# Nanobody design against cytochrome c oxidase assembly factor 5

The target is cytochrome c oxidase assembly factor 5 from Chytridiomycetes.

Target sequence: MPSCKKLFDDLVVCLSASDCVLVEKNRVKECLDKKHDESVPKECRLLQESYFACKRSVVDPRRRFRGPLGGRPEDSNSNDDNQ

Starting nanobody, numbered sequentially along the chain: QVQLVESGGGLVQAGGSLRLSCAVSGRTFSDDPMGWFRQAPGKEREFVATIFDGGIRMLYADSVKGRFTISRDTAKNMVFLQMNSLKIEDTALYYCAVAHYDDDDDYDDFDYEIYWGQGTQVTVSS

The two are predicted to dock like this:
Amino acid sequence: MPSCKKLFDDLVVCLSASDCVLVEKNRVKECLDKKHDESVPKECRLLQESYFACKRSVVDPRRRFRGPLGGRPEDSNSNDDNQ
Amino acid sequence: QVQLVESGGGLVQAGGSLRLSCAVSGRTFSDDPMGWFRQAPGKEREFVATIFDGGIRMLYADSVKGRFTISRDTAKNMVFLQMNSLKIEDTALYYCAVAHYDDDDDYDDFDYEIYWGQGTQVTVSS
Repeated sequence: MPSCKKLFDDLVVCLSASDCVLVEKNRVKECLDKKHDESVPKECRLLQESYFACKRSVVDPRRRFRGPLGGRPEDSNSNDDNQ
Repeated sequence: QVQLVESGGGLVQAGGSLRLSCAVSGRTFSDDPMGWFRQAPGKEREFVATIFDGGIRMLYADSVKGRFTISRDTAKNMVFLQMNSLKIEDTALYYCAVAHYDDDDDYDDFDYEIYWGQGTQVTVSS
């Protein structure tokens, strides 16, 4: 099982070096919010996605049953039936 | 009651060297990321260097690569920044920082703390 701590450390290091923390003086936790996308590098967002995916698989084992299963009827897209 | 105290700053001529020290008290952070940041007057605070993964990995700002070296002494609970080939642009207040991981079972929570020192002044003159 991959360690979520390593992902967390990478994420914290990335965010702590971002303008969101250093220029705007936000707490790192606040910088997780997408409203700060202009001051948070994209690589930090990739680490963020990886961390929370790791966290969900440890805490909530149901997290990914839809996406990775592929092969779902493509008409699942027609669940957005207004299109 | 964690405290970080920087020392080793001062006045130095361009091309010179300084070694900054950060003494951490109140607890041991053997596997938490530790780093150095700096802020020049009228400018934004910027990242300088981080040491993490138990001291195995380091990350440096491009502006200091090859000139600055971060290290730590876990037994003494200290972090260091060796600054060589100093330039006038390196003049700034240098801060030590530690990021402490606080994992919560609720996956919607993301808890961590940054502990900052008060800073030590580095002034590089021509």

All structures here are models, and every effect on binding is predicted from them rather than measured.

## CDR2 and the acidic stretch of CDR3

Q: In step 1, the starting nanobody is the reference. What do Thr50Gly and Leu59Pro in its CDR2 do?

A: Predicted affinity decreases. Binder Thr50 rests against target Val13, which Leu59 only grazes, and the variant cannot be placed reliably. Glycine removes a packing side chain and proline restricts the backbone, so either could be responsible.

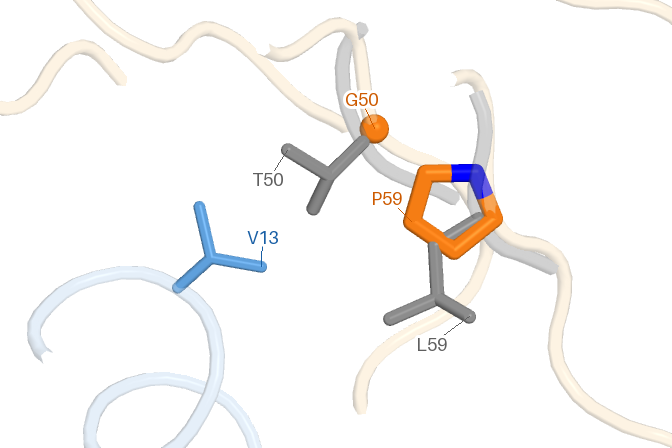
Leu59Pro and Thr50Gly near target Val13, laid onto the earlier pose, with old side chains gray, new ones orange and target residues blue. Throughout, dashed lines are the polar contacts of just the one model drawn; a bond that most other predictions lack is treated as absent in the text.

Q: Step 2 pairs Phe52Ser with Asp111Asn. How does it compare?

A: The predicted effect is negative. In the reference, binder Phe52 covers target Val13 and binder Asp111 forms a salt bridge with target Lys29. The variant has no dependable pose, but giving up a hydrophobic surface and a charge together is a plausible cause.

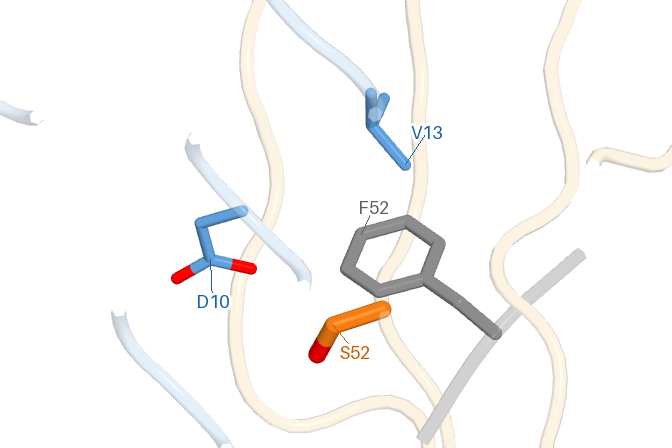
Phe52Ser beside target Asp10 and Val13.

Q: What follows from Leu59Val and Asp111Pro in step 3?

A: This is expected to be a weaker binder, with an uncertain placement. Valine shortens a side chain that hardly reaches target Val13, while proline removes the charge facing target Lys29 and may distort CDR3. Both replacements of Asp111 accompany losses, though neither comes alone.

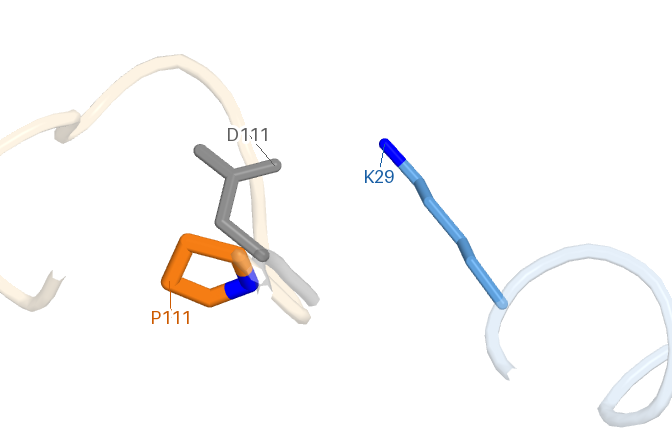
Asp111Pro near target Lys29.

Q: How do Thr50Ser and Asp104Asn fare in step 4?

A: They are predicted to be tolerated, and the reference stays. Serine lacks threonine's methyl group and keeps only a faint contact with target Val13. Binder Asn104 retains the backbone hydrogen bond to target Lys55, an interaction that needs no side-chain charge.

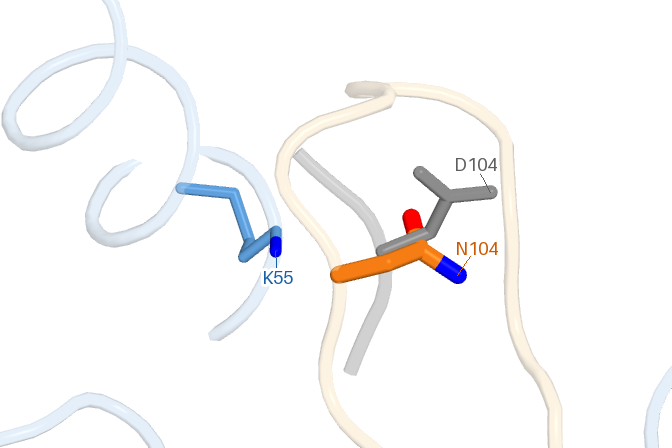
Asp104Asn beside target Lys55.

Q: Step 5 brings Arg57Tyr and Asp103Trp. What happens?

A: The pair is predicted to be damaging. Binder Arg57 forms a salt bridge with target Asp10, despite lying near the positive target Lys6, and binder Asp103 pairs with target Lys55. Neutral rings can replace neither bridge, which may explain why no convincing pose emerges.

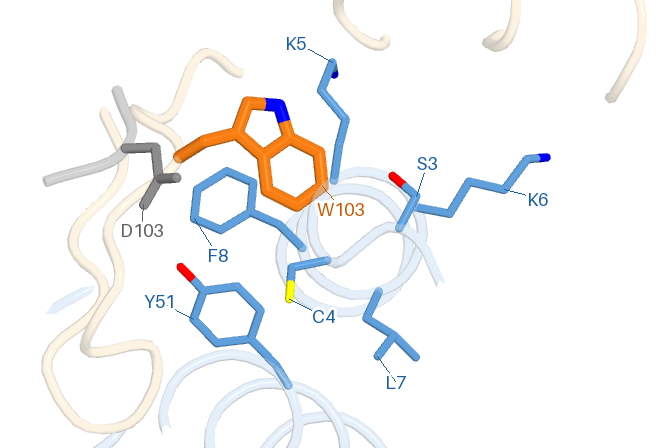
Asp103Trp laid onto the earlier pose, with target Ser3 through Phe8 and Tyr51.

## CDR1 and the CDR3 loop

Q: What is the effect of Pro33Gln and Asp105Leu in step 6?

A: Predicted affinity falls, and the pose becomes unclear. Binder Pro33 in CDR1 sits against target Asp9 and Val13, whereas Asp105 merely brushes target Val59. A flexible, polar glutamine may fit less well than the compact proline, although the leucine could also contribute.

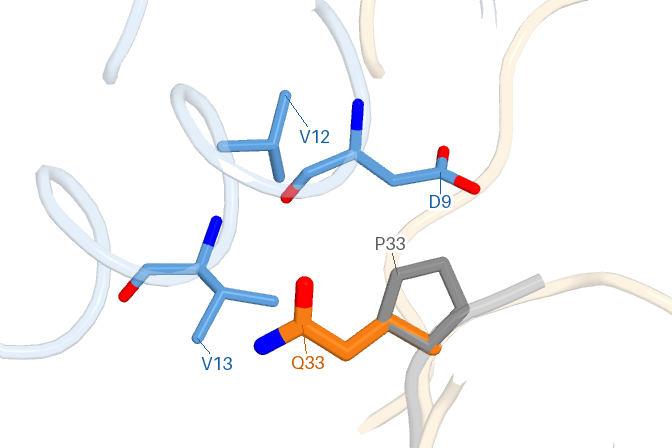
Pro33Gln laid onto the earlier pose, near target Asp9, Val12 and Val13.

Q: In step 7, what comes of Asp105Glu and Asp106Glu?

A: Predicted affinity is essentially unchanged, so neither change is kept. Each side chain grows by one carbon and keeps its charge. Binder positions 105 and 106 still only skim target Val59 and Lys55, respectively, so the added reach appears to offer little.

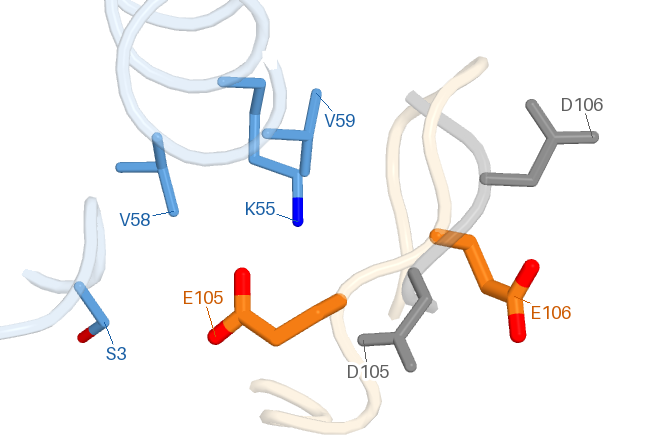
Asp105Glu and Asp106Glu with target Ser3, Lys55, Val58 and Val59.

Q: Step 8 combines Leu59Ala and Asp109Lys. What is the result?

A: A weaker binder is expected, and its position on the target is unresolved. Binder Asp109 lies at the fringe of target Lys29 and Lys55, so a lysine here might be repelled. Alanine also trims the side chain near target Val13, and the two effects cannot be separated.

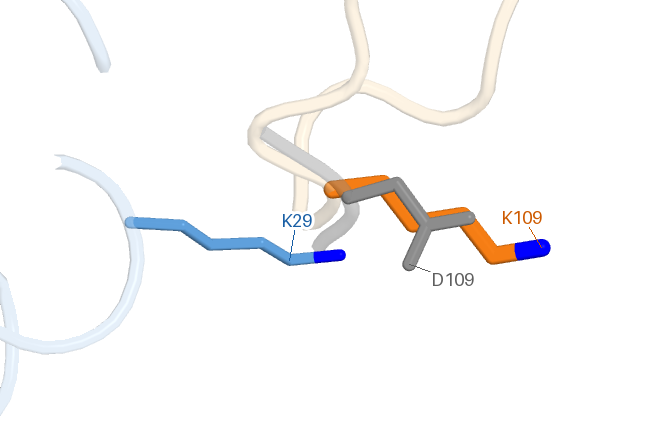
Asp109Lys near target Lys29.

Q: How does the binder respond to Pro33Arg and Tyr112Phe in step 9?

A: The predicted effect is negative, with no trustworthy pose. Binder Tyr112 lies against target Phe8, Val12 and Val28, and phenylalanine preserves its ring. The more drastic arginine is the likelier culprit: it could pair with target Asp9, but may crowd the space proline fills beside target Val13.

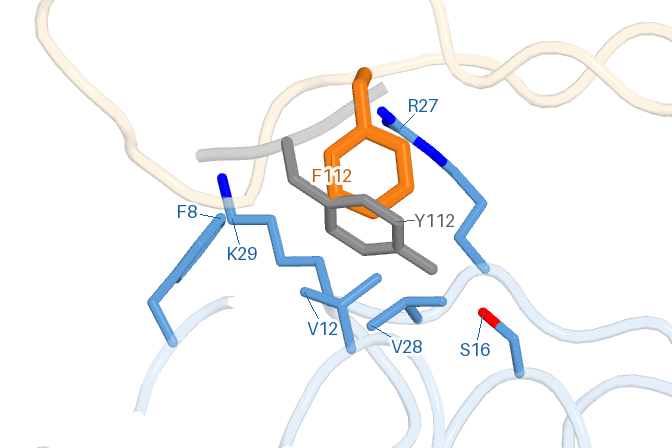
Tyr112Phe among target Phe8, Val12, Ser16, Arg27, Val28 and Lys29.

## The target helix from Lys6 to Ser16

Q: What do Phe52Met and Ala99Leu do in step 10?

A: Predicted affinity increases, and this variant becomes the reference. Binder Ala99 scarcely reaches target Val12, but leucine spreads across target Val12, Val13 and Ser16. The flexible Met52 keeps the contact with target Val13 and adds target Asp9. Fuller coverage of the helix probably helps, though neither change is tested alone.

Elsewhere, binder Asp108 gains a salt bridge with target Lys55. Binder Tyr101 stops packing against target Lys5, and binder Asp53 comes near the like-charged target Asp9.

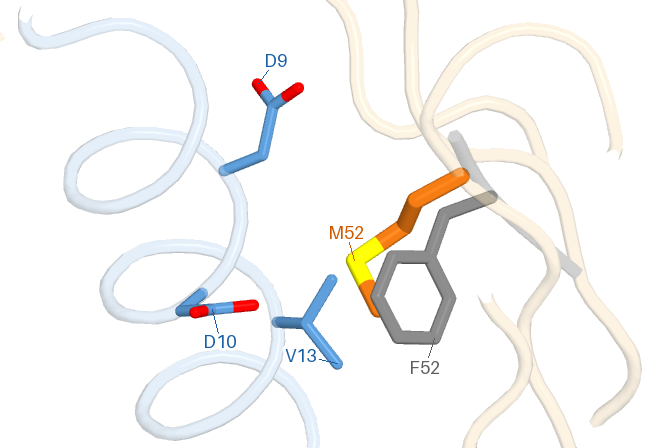
Phe52Met beside target Asp9, Asp10 and Val13.

Q: Step 11 applies Arg57Tyr and Asp108Gln. How does that turn out?

A: Predicted affinity drops sharply, and the model finds no secure pose. The changes remove the charges that pair binder Arg57 with target Asp10 and binder Asp108 with target Lys55. Arg57Tyr now features in two losses, each time alongside the removal of a bridge to Lys55, so its own share is unknown.

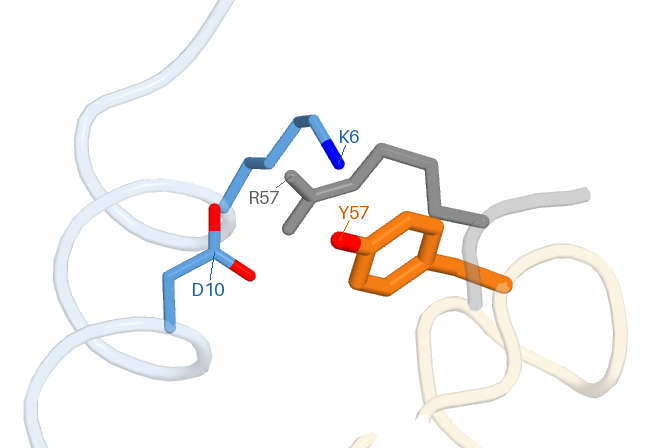
Arg57Tyr near target Lys6 and Asp10.

Q: What about Leu59Phe and Leu99Ile in step 12?

A: These changes are predicted to be damaging. Binder Ile99 holds target Val12 but loses Val13 and Ser16, and Phe59 makes no lasting contact. The salt bridges from binder Asp108 to target Lys55 and from binder Asp111 to target Arg27 also disappear. Isoleucine branches closer to the backbone than leucine, so shape may matter here as well as hydrophobicity.

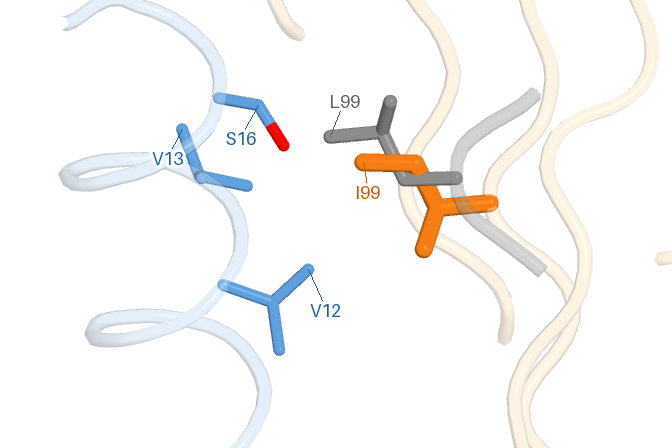
Leu99Ile against target Val12, Val13 and Ser16.

## CDR3 and its surroundings

Q: Step 13 introduces His100Asp and Tyr112Val. What is the outcome?

A: The predicted effect is strongly positive, and both changes enter the reference. Binder Val112 gives up the tyrosine's contact with target Phe8, keeps target Val12 and Val28, and adds a backbone hydrogen bond to target Arg27. Position 100 has no steady contact before or after.

Binder Tyr101 now hydrogen-bonds to target Asp9 and rests on target Val12, while binder Asp103 pairs with target Lys5. The contacts of binder Asp31 with target Lys5, Pro33 with target Asp9, and Asp53 with target Lys6 are lost. A smaller residue at 112 may let CDR3 settle differently, but Asp100 could also reshape the loop.

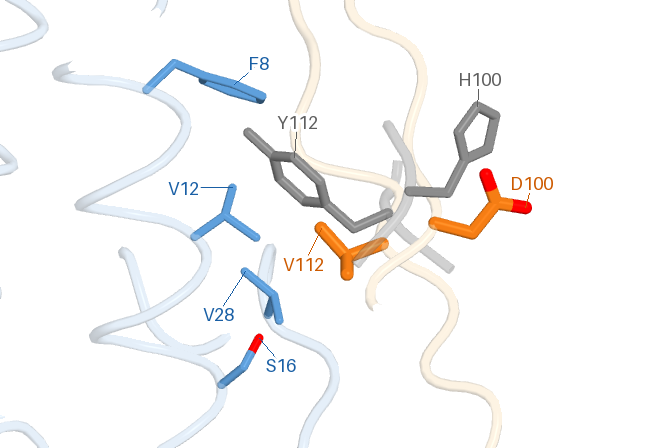
Tyr112Val and His100Asp with target Phe8, Val12, Ser16 and Val28.

Q: How do Phe110Tyr and Glu113Ala compare with the reference in step 14?

A: Predicted affinity decreases. Binder Phe110 nestles among target Phe8, Leu11, Val12, Lys29, Leu32, Tyr51 and Phe52, while tyrosine retains only Phe8 and Leu32. Its hydroxyl probably suits this largely hydrophobic pocket poorly. Alanine also removes the salt bridge from binder Glu113 to target Arg27, and binder Arg57 ends up near the like-charged target Lys6.

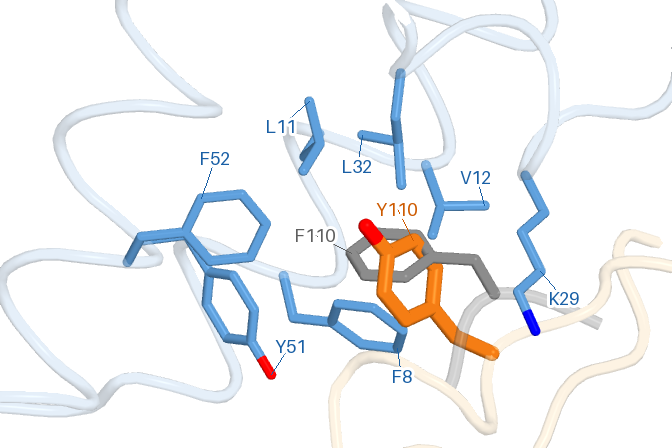
Phe110Tyr with target Phe8, Leu11, Val12, Lys29, Leu32, Tyr51 and Phe52.

Q: Step 15 reverses two charges, with Asp106Lys and Glu113Arg. What happens?

A: The predicted effect is about neutral, and the reference is unchanged. Binder position 106 remains marginal to target Lys55. Arg113 loses the bridge to target Arg27, and the backbone hydrogen bond from binder Val112 to that residue goes too. The bridge thus seems dispensable, which points toward Phe110Tyr as the main problem in step 14.

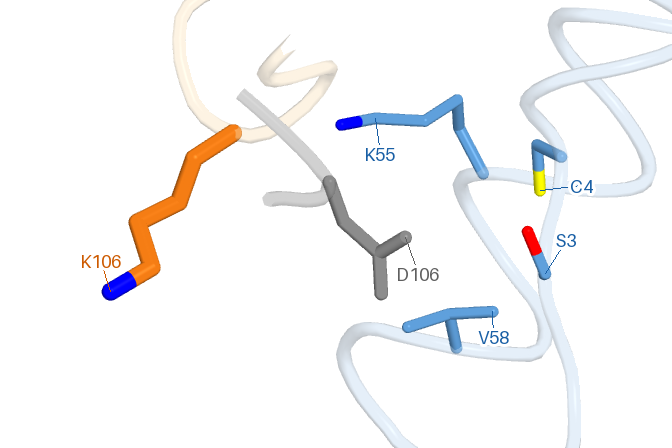
Asp106Lys with target Ser3, Cys4, Lys55 and Val58.

Q: What do Asp32His in CDR1 and Asp105Tyr in CDR3 bring in step 16?

A: They are predicted to be advantageous, and both are carried forward. Neither position touches the target consistently, before or after, so direct contacts do not explain the gain. Binder Asp31 recovers its backbone hydrogen bond to target Lys5, and binder Pro33 and Met52 regain target Asp9. Meanwhile, binder Tyr101 leaves target Val12, and binder Asp103 loses its bridge to target Lys5. An indirect effect on loop shape or overall charge is possible.

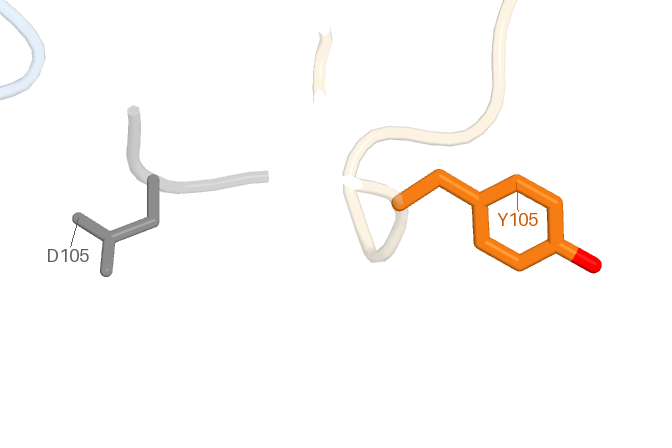
Asp105Tyr, with the old binder laid onto the new pose and no target residue close enough to draw.

Q: In step 17, how do Asp109Glu and Val112Ile fare?

A: Predicted affinity holds about level, and the reference stands. Binder Ile112 meets target Val12 and Val28 just as valine does, suggesting that either branched side chain serves. Position 109 stays acidic and trades a glancing contact with target Lys29 for one with target Phe8.

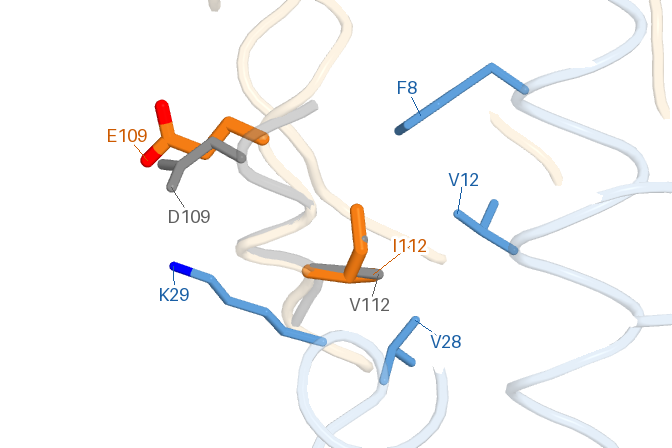
Val112Ile and Asp109Glu with target Phe8, Val12, Val28 and Lys29.

## The whole interface

The best design comes from step 16 and carries Asp32His, Phe52Met, Ala99Leu, His100Asp, Asp105Tyr and Tyr112Val. It is expected to be a much stronger binder than the starting nanobody, and its interface is modelled with confidence.

Its sequence is: QVQLVESGGGLVQAGGSLRLSCAVSGRTFSDHPMGWFRQAPGKEREFVATIMDGGIRMLYADSVKGRFTISRDTAKNMVFLQMNSLKIEDTALYYCAVLDYDDDYDYDDFDVEIYWGQGTQVTVSS

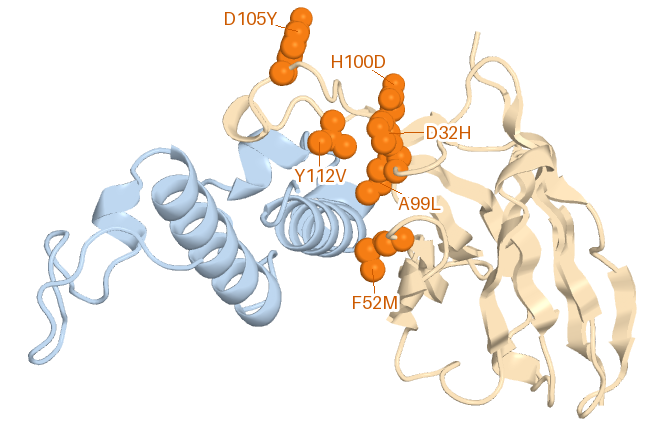
The final complex, with the target pale blue, the binder pale orange and side chains that differ from the start as orange spheres.

The predictions favor a hydrophobic center, although each preference is inferred from paired changes. Binder position 110 suits phenylalanine, filling the pocket around target Phe8, Leu11, Leu32, Tyr51 and Phe52. Leucine at 99 spans target Val12, Val13 and Ser16, and valine or isoleucine at 112 covers target Val12 and Val28. Compact Pro33 and flexible Met52 lie against target Asp9, with Pro33 and Thr50 also meeting target Val13. The binder's framework adds Phe37 and Trp116 against target Leu22, and Phe47 against target Ala17.

Around this center, the modelled interface pairs complementary charges: binder Arg57 with target Asp10, binder Asp53 with target Lys6, and binder Asp111 with target Arg27. Binder Tyr101 hydrogen-bonds to target Lys5 and Asp9, and the rings of binder Tyr101 and Tyr107 both meet target Phe8. Binder positions 104, 105, 106 and 113 appear more permissive.

The predictions argue against a hydroxyl on the ring at binder position 110, isoleucine at 99, long polar side chains at 33, lysine at 109, and removing the charge at 57 or 111. Every variant that replaces Leu59 is also expected to bind more weakly, so that leucine is safest left in place despite its slight contact with the target.